Minibinder recognition of a NUDIX domain-containing protein

An aspartate projects from a loop of the target, a NUDIX domain-containing protein, beside a patch of strand valines and the end of a helix. A 67-residue minibinder is modelled against this site. Structures and outcomes alike are computed, with binding predicted from a model's assessment of the interface and never measured.

Target sequence: MSDLIKVGAGVVIIKDGMTLLAKRQGSHAEGCYGSLGGHVEFGESPLDAVKREAREELGIEIGNIVFVSCTNMRKYGKHYIDISFVAEILSGEPTILEPHKIESFGWFPLDNLPSPLFEPVRIALEAVKTGNRYFEVTDL

Starting binder: DAELEALAAEVKASGDIEAVLNAMDDETLRRLYHQLRRRDPDSLVAGLIRIVLMRRSGGKPPFPDDQ

Structure prediction before any mutation:
Amino acid sequence: MSDLIKVGAGVVIIKDGMTLLAKRQGSHAEGCYGSLGGHVEFGESPLDAVKREAREELGIEIGNIVFVSCTNMRKYGKHYIDISFVAEILSGEPTILEPHKIESFGWFPLDNLPSPLFEPVRIALEAVKTGNRYFEVTDL
Amino acid sequence: DAELEALAAEVKASGDIEAVLNAMDDETLRRLYHQLRRRDPDSLVAGLIRIVLMRRSGGKPPFPDDQ
């Protein structure tokens, strides 16, 4: 049953010219550097989803959230609509709370990012730089 | 350009580009944005200016011709 399109919500944290990236494990795109996020659940907005995921994954509260991109994401053998935001940490110290999904995390300069990036993160950062807000990925 | 040189000096003295940008008024940020984009259409600093302006407007796109 793989015909349903899901909605994903992601958030890129930017502070002092750095971004917080987490190395993915235990799922698709394992080994790629991603941001915070997950599926939007029934009854939840994308904004609520990224706030919830930040708490669940790293134990932080985020705020000053702005929308940066919407992507028709056909990649990794999946089809979903990705809604991405940029935010700041309001409180809490990042701590891995989901070690089966996150191998490690770190702060990386925006002008010297690690490779490989999880595609939704690469796109969100491209949207920040260019102001383009809608993206098509055809690499299904 | 005098405004770009002033930005570079302020960032060097502060070490915190986001603090420097957040201290500027919208008019100055808009001038810097256009100067940076003329030099480099993929300017990261111009992108950060966009984010500052979006936060001040409650999420509204600050430049009408790019989206």
């Amino acid at each position: 049953m793989s015909d349903l399109i899901k909605v994903g919500a992601g958030v890129v944290i930017i502070k002092d010219g750095m971004t917080l990236l987490a190395k993915r494990q235990g799922s698709h795109a394992e080994g790629c550097y991603g941001s915070l996020g997950g599926h939007v659940e029934f009854g939840e907005s994308p904004l609520d989803a990224v706030k919830r995921e930040a708490r669940e994954e790293l134990g932080i509260e985020i705020g000053n959230i702005v929308f940066v991109s919407c992507t028709n994401m056909r990649k990794y053998g999946k089809h979903y609509i990705d809604i991405s935001f940029v935010a700041e940490i309001l409180s809490g110290e990042p701590t891995i709370l989901e070690p089966h999904k996150i191998e490690s995390f770190g702060w990386f300069p925006l002008d010297n990012l690690p490779s490989p990036l999880f595609e939704p993160v690469r796109i969100a950062l491209e949207a920040v730089k260019t102001g383009n807000r809608y993206f098509e990925v055809t690499d299904l | 350009d005098a405004e770009l040189e002033a930005l570079a000096a302020e960032v060097k003295a502060s070490g915190d580009i986001e603090a420097v940008l957040n201290a500027m008024d919208d008019e100055t940020l808009r001038r810097l944005y256009h100067q940076l984009r003329r030099r480099d259409p993929d300017s990261l600093v111009a992108g950060l200016i966009r984010i500052v302006l979006m936060r001040r407007s409650g999420g509204k796109p600050p430049f009408p011709d790019d989206q």

Each round introduces mutations into the template, the best binder so far, and is compared with it.

Round 1. In p.Glu18Thr/p.Arg55Met, the outgoing glutamate lies against target Lys15 and Asp16, hydrogen-bonding to the latter's backbone. The arginine bonds to the backbone of target Asn64 and forms a salt bridge with Glu88. Predicted binding is greatly reduced, and no reliable placement emerges. Methionine cannot reproduce the arginine's polar interactions, although either mutation could be responsible.

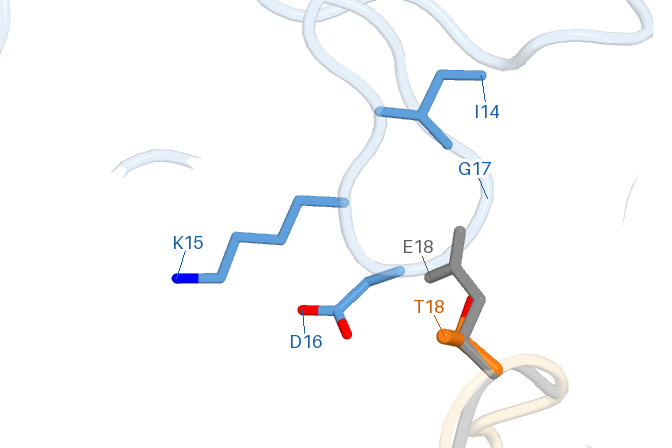
Overlaid on the template's pose, p.Glu18Thr appears near target Lys15 and Asp16, with the old side chain gray, the new one orange and target residues blue. Only one of the repeated predictions is pictured each time, with dashes for its possible hydrogen bonds; the text goes by what most predictions agree on, which may be fewer bonds.

Round 2. The mutations p.Arg37Tyr/p.Met54Asn/p.Arg55Lys replace a glancing contact with target Lys129 and Thr130, a methionine resting on Val66, and the arginine paired with Glu88. The modelled interface deteriorates severely, leaving the binder's position uncertain. Asparagine probably suits the valine poorly, and lysine has charge without arginine's hydrogen-bonding geometry, but the effects cannot be separated.

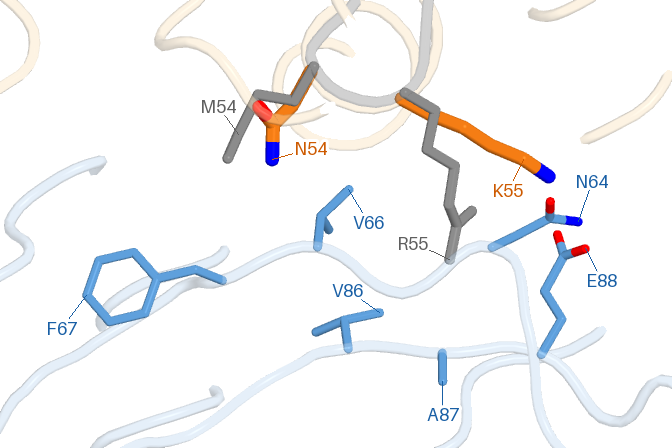
The mutations p.Met54Asn/p.Arg55Lys are overlaid on the template's pose beside target Asn64, Val66 and Glu88.

Round 3. With p.Asp16Lys/p.Ile17Lys/p.Leu44Ser, the binder gives up an aspartate near the target's own Asp16, an isoleucine with no consistent partner, and a leucine touching target Leu110. Predicted binding is greatly improved, and this becomes the template. Binder Lys16 grazes target Asp16, while Lys17 bonds to that aspartate through its backbone and contacts Gly17. Ser44 still meets Leu110. Relief of charge repulsion is a plausible reason, though no mutation is tested alone.

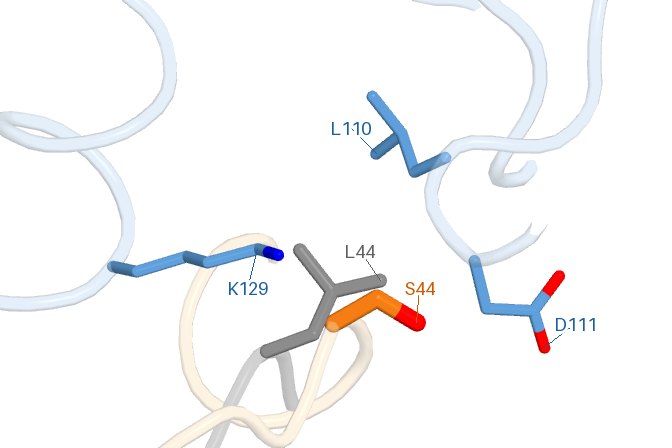
The p.Leu44Ser mutation is shown with target Leu110, Asp111 and Lys129.

Round 4. The pair p.Lys16Arg/p.Asp66Ala alters the lysine skirting target Asp16 and a tail aspartate lying against target Gly131. Predicted binding is sharply reduced, with no dependable docking. The modest contacts at stake do not explain so large an effect.

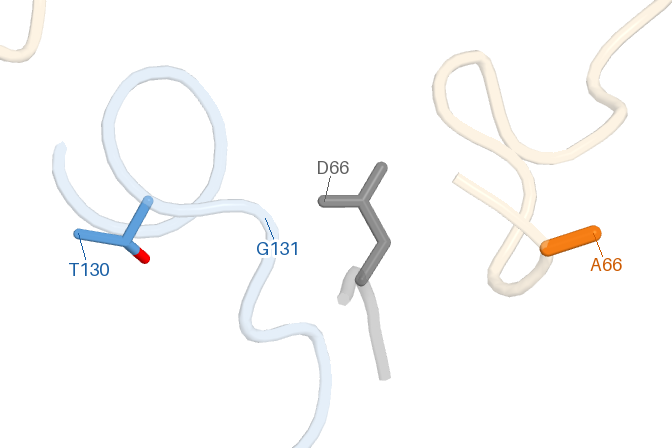
An overlay on the template's pose shows p.Asp66Ala near target Thr130 and Gly131.

Round 5. Alone, p.Met54Ile changes the side chain that covers target Val66. The modelled interface deteriorates drastically, and the binder finds no convincing position. Both residues are hydrophobic, so shape probably matters: flexible methionine may reach a surface that the shorter, branched isoleucine cannot, nor the asparagine of round 2.

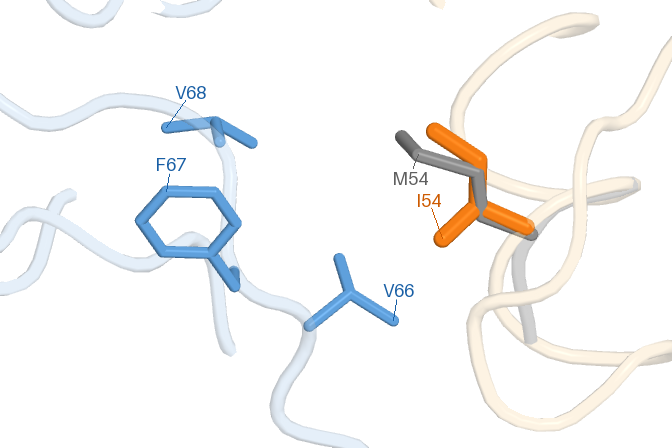
Here p.Met54Ile is overlaid on the template's pose beside target Val66, Phe67 and Val68.

Round 6. In p.Arg37Asn/p.Asp42Arg, the outgoing arginine by now bonds to the backbone of target Lys129, a residue the aspartate only brushes. Predicted binding is improved, and both mutations are carried forward. Asn37 has no regular partner, but Arg42 forms a salt bridge with target Glu126, despite the nearby positive Lys129. Binder Ser44 gains a hydrogen bond to Asp111, Arg50 gains one to the Lys129 backbone, and Ile51 regains a contact with Val66 lost in round 3. These additions plausibly outweigh the surrendered bond.

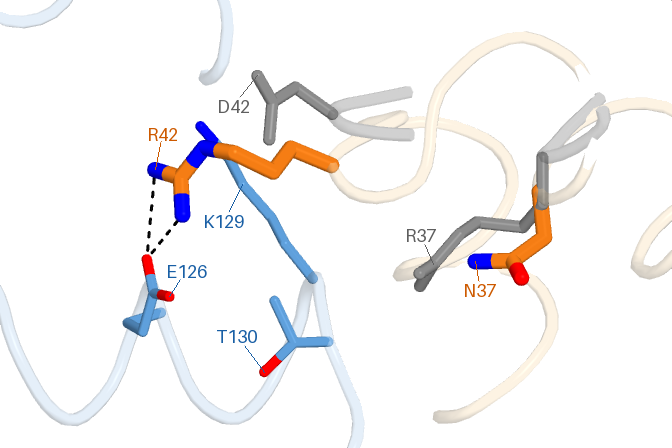
The mutations p.Arg37Asn/p.Asp42Arg are shown with target Glu126, Lys129 and Thr130.

Round 7. Next, p.Arg55Ser replaces the arginine spanning target Asn64 and Glu88. Predicted binding is greatly reduced, and the model cannot place the binder with assurance. This single mutation shows that position 55 matters, probably because serine is too short for the backbone bond and has no charge for the salt bridge.

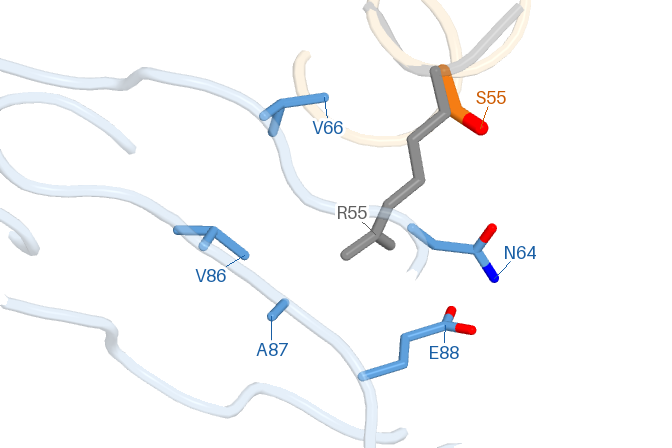
On the template's pose, p.Arg55Ser is overlaid near target Asn64 and Glu88.

Round 8. The mutation p.Glu18Asp shortens an acid that lies against target Lys15 and Asp16 and bonds to the latter through its own backbone. The modelled interface improves, giving a new template. Asp18 keeps these contacts and adds a hydrogen bond to the Asp16 backbone, while binder Lys17 leaves target Gly17. The shorter reach seems to suit the loop well enough to offset the like charges of Asp16 and Glu88.

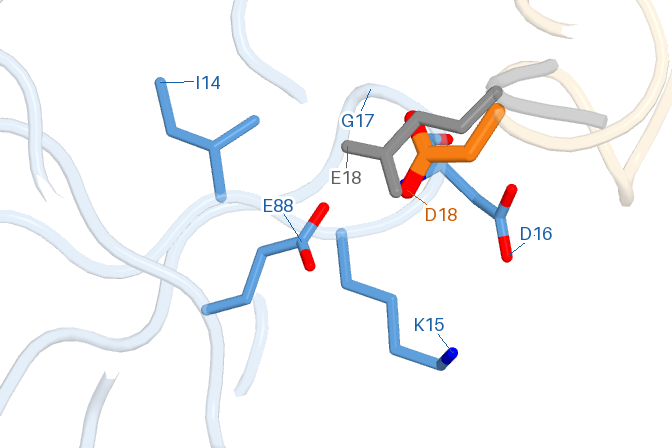
The p.Glu18Asp mutation is shown with target Lys15, Asp16 and Glu88.

Round 9. With p.Asp18Lys/p.Gln67Asn, the changes fall on that loop-bound aspartate and on the terminal glutamine, whose backbone bonds to that of target Gly131. Predicted binding is reduced. Asn67 preserves its bond. Lys18 gains a salt bridge with target Glu88 but loses the Lys15 contact and the bond to the Asp16 backbone, and binder Leu48 leaves Gly17. Fit to the loop may count for more than charge pairing, though the tail mutation could contribute.

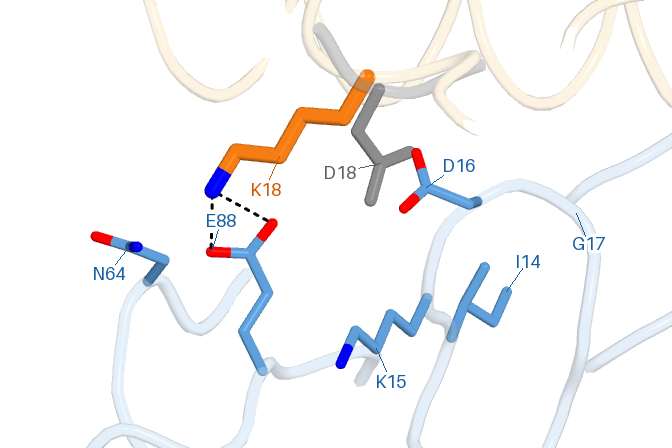
The p.Asp18Lys mutation is drawn with target Lys15, Asp16 and Glu88.

Round 10. Both mutations in p.Lys17Arg/p.Arg50Lys conserve charge. The lysine contacts target Asp16, while the arginine bonds to the backbones of Val128 and Lys129 and rests on Gly131. The modelled interface deteriorates badly. Arg17 reproduces the old contacts, but Lys50 keeps only the Lys129 bond, and binder Ile51 loses Val66. Position 50 is the likelier cause, since arginine's broad guanidinium group can bridge neighbouring carbonyls at a helix end more readily than lysine's amine.

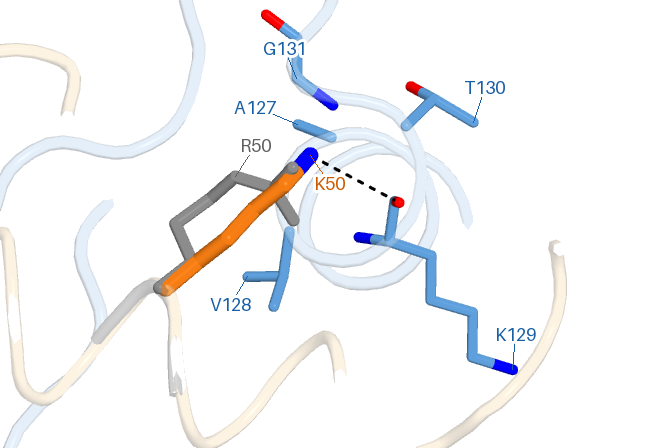
The p.Arg50Lys mutation is shown with target Val128, Lys129 and Gly131.

Round 11. In p.Gly15Leu/p.Ile51Lys, the glycine sits at the fringe of target Asp16, and the isoleucine nestles among Val66, Val86 and Val128. Predicted binding is severely reduced, with no trustworthy arrangement of the complex. A charge among these valines is probably costly, though replacing a flexible loop glycine may also hurt.

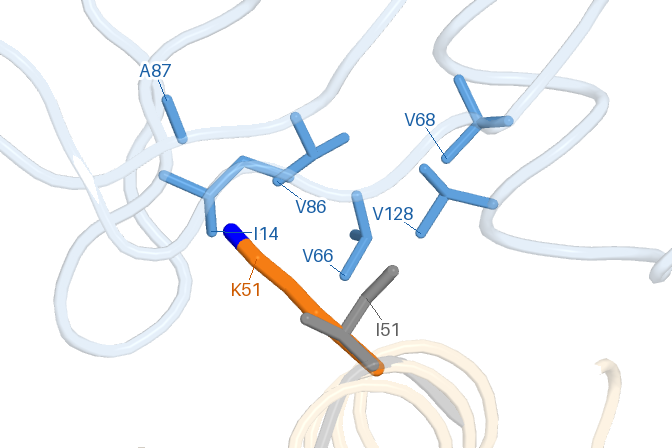
Overlaid on the template's pose, p.Ile51Lys appears with target Val66, Val86 and Val128.

Round 12. The pair p.Lys16Leu/p.Arg55His exchanges the lysine bordering target Asp16 and the arginine engaging Asn64 and Glu88. The modelled interface deteriorates steeply, and the binding mode is unresolved. Histidine, shorter and mostly neutral, is unlikely to substitute for arginine, and leucine also removes a positive charge near the acidic loop.

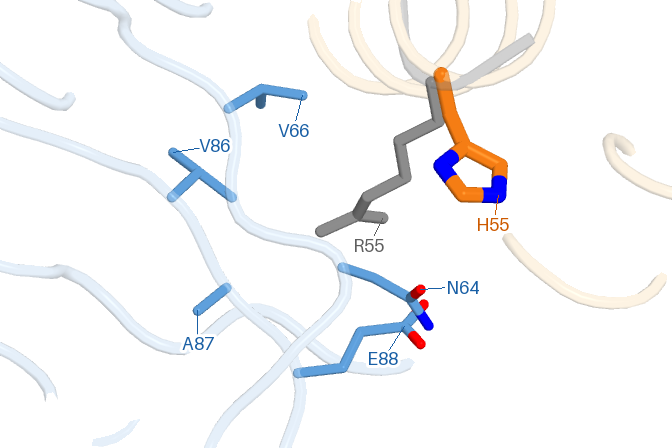
An overlay on the template's pose shows p.Arg55His beside target Asn64 and Glu88.

Round 13. The single mutation p.Ser44Arg enlarges a residue that touches target Leu110 and hydrogen-bonds to Asp111. Predicted binding is greatly reduced. Arg44 contacts both and bonds to the Leu110 backbone, but loses the Asp111 bond and approaches the positive Lys129. Elsewhere, binder Ile51 parts from Val66 and Pro61 from Arg133. Bulk and repulsion may unsettle the wider fit, consistent with serine replacing leucine in round 3.

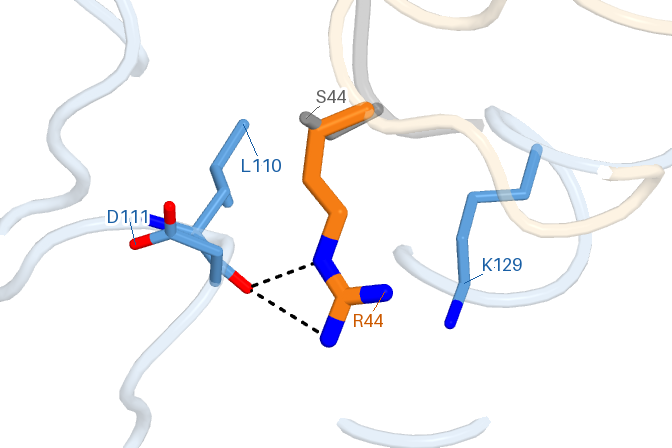
The p.Ser44Arg mutation is drawn with target Leu110, Asp111 and Lys129.

Round 14. With p.Lys17Arg/p.Arg55Gln, the residues replaced are the lysine on target Asp16 and the arginine linking Asn64 and Glu88. Predicted binding is reduced. Arg17 again keeps the old contacts, while Gln55 retains the Asn64 backbone bond and touches Val66 but lacks the salt bridge. That surviving bond may explain why the loss is milder than in the other variants at position 55.

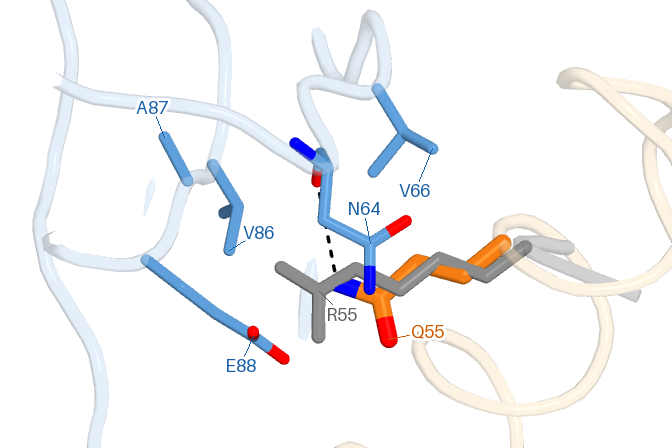
The p.Arg55Gln mutation is shown with target Asn64, Val66 and Glu88.

Round 15. In p.Gly47Leu/p.Leu48Gln/p.Arg50Ala, the glycine skims target Val128 and Lys129, the leucine rests on Gly17, and the arginine bonds to the helix-end backbone. The modelled interface deteriorates heavily, and the binder shifts. Leu47 meets Leu110, Val128 and Lys129, and Gln48 bonds to the Gly17 backbone. However, Ala50 makes no hydrogen bonds, and the Arg42–Glu126 and Ser44–Asp111 links between binder and target disappear. Crowding at position 47 and lost anchoring at 50 could both contribute.

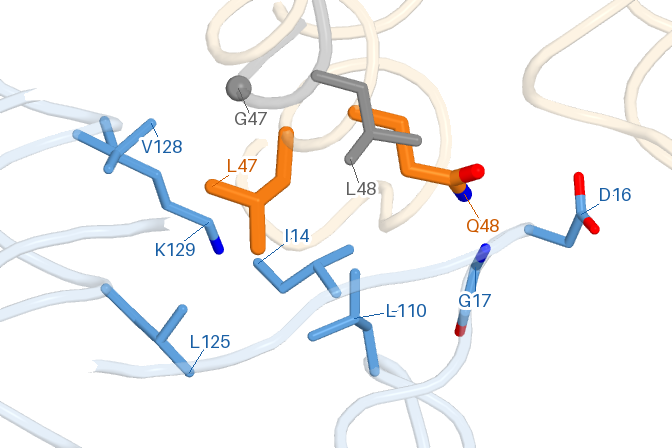
The mutations p.Gly47Leu/p.Leu48Gln are shown with target Gly17, Leu110, Val128 and Lys129.

Round 16. The mutation p.Arg50Glu reverses the charge facing the backbones of target Val128 and Lys129. Predicted binding is greatly reduced. Glu50 finds a salt bridge with target Arg133, but the backbone bonds vanish, binder Arg42 loses Glu126, and Ile51 loses Val66. A carboxylate cannot donate hydrogen bonds to carbonyls, which supports the reading that this helix end needs arginine's donors.

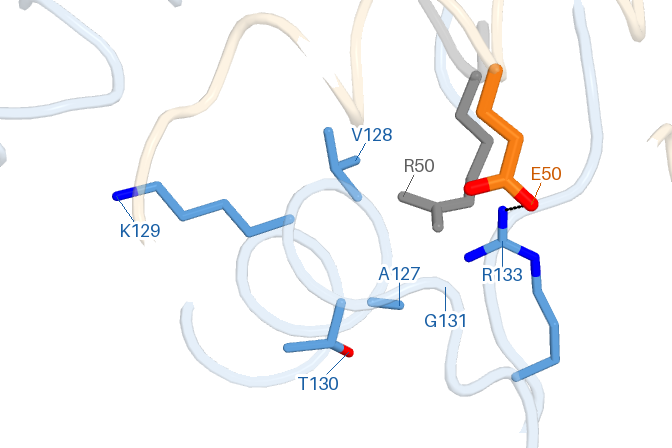
The p.Arg50Glu mutation is drawn with target Val128, Lys129 and Arg133.

The best design is the round 8 template, carrying p.Asp16Lys/p.Ile17Lys/p.Glu18Asp/p.Arg37Asn/p.Asp42Arg/p.Leu44Ser. Its interface is modelled with confidence, and predicted binding is greatly improved over the start.

Final binder: DAELEALAAEVKASGKKDAVLNAMDDETLRRLYHQLNRRDPRSSVAGLIRIVLMRRSGGKPPFPDDQ

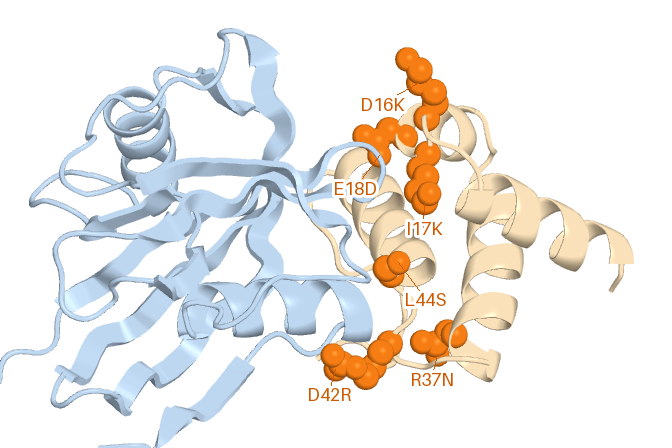
The whole final complex shows the target in pale blue, the binder in pale orange and side chains differing from the start as orange spheres.

The predictions favor a hydrophobic centre held between two arginines. Binder Ile51 and an unbranched Met54 cover the target's valine patch, Arg50 bonds to the backbone of Val128 and Lys129, and Arg55 engages Asn64 and Glu88. At the edges, they favor a short Asp18 against the target's Asp16 loop and a small, polar Ser44 beside Asp111. Lysines at binder positions 16 and 17 and an Arg42 facing target Glu126 also belong to the preferred design, though each arrives with other mutations.

The predictions argue against branching at binder position 54, a large cation at 44, replacement of Arg50 or Arg55 and, less certainly, charge at 51. They also caution against trading hydrogen bonds to the target's backbone for a new salt bridge.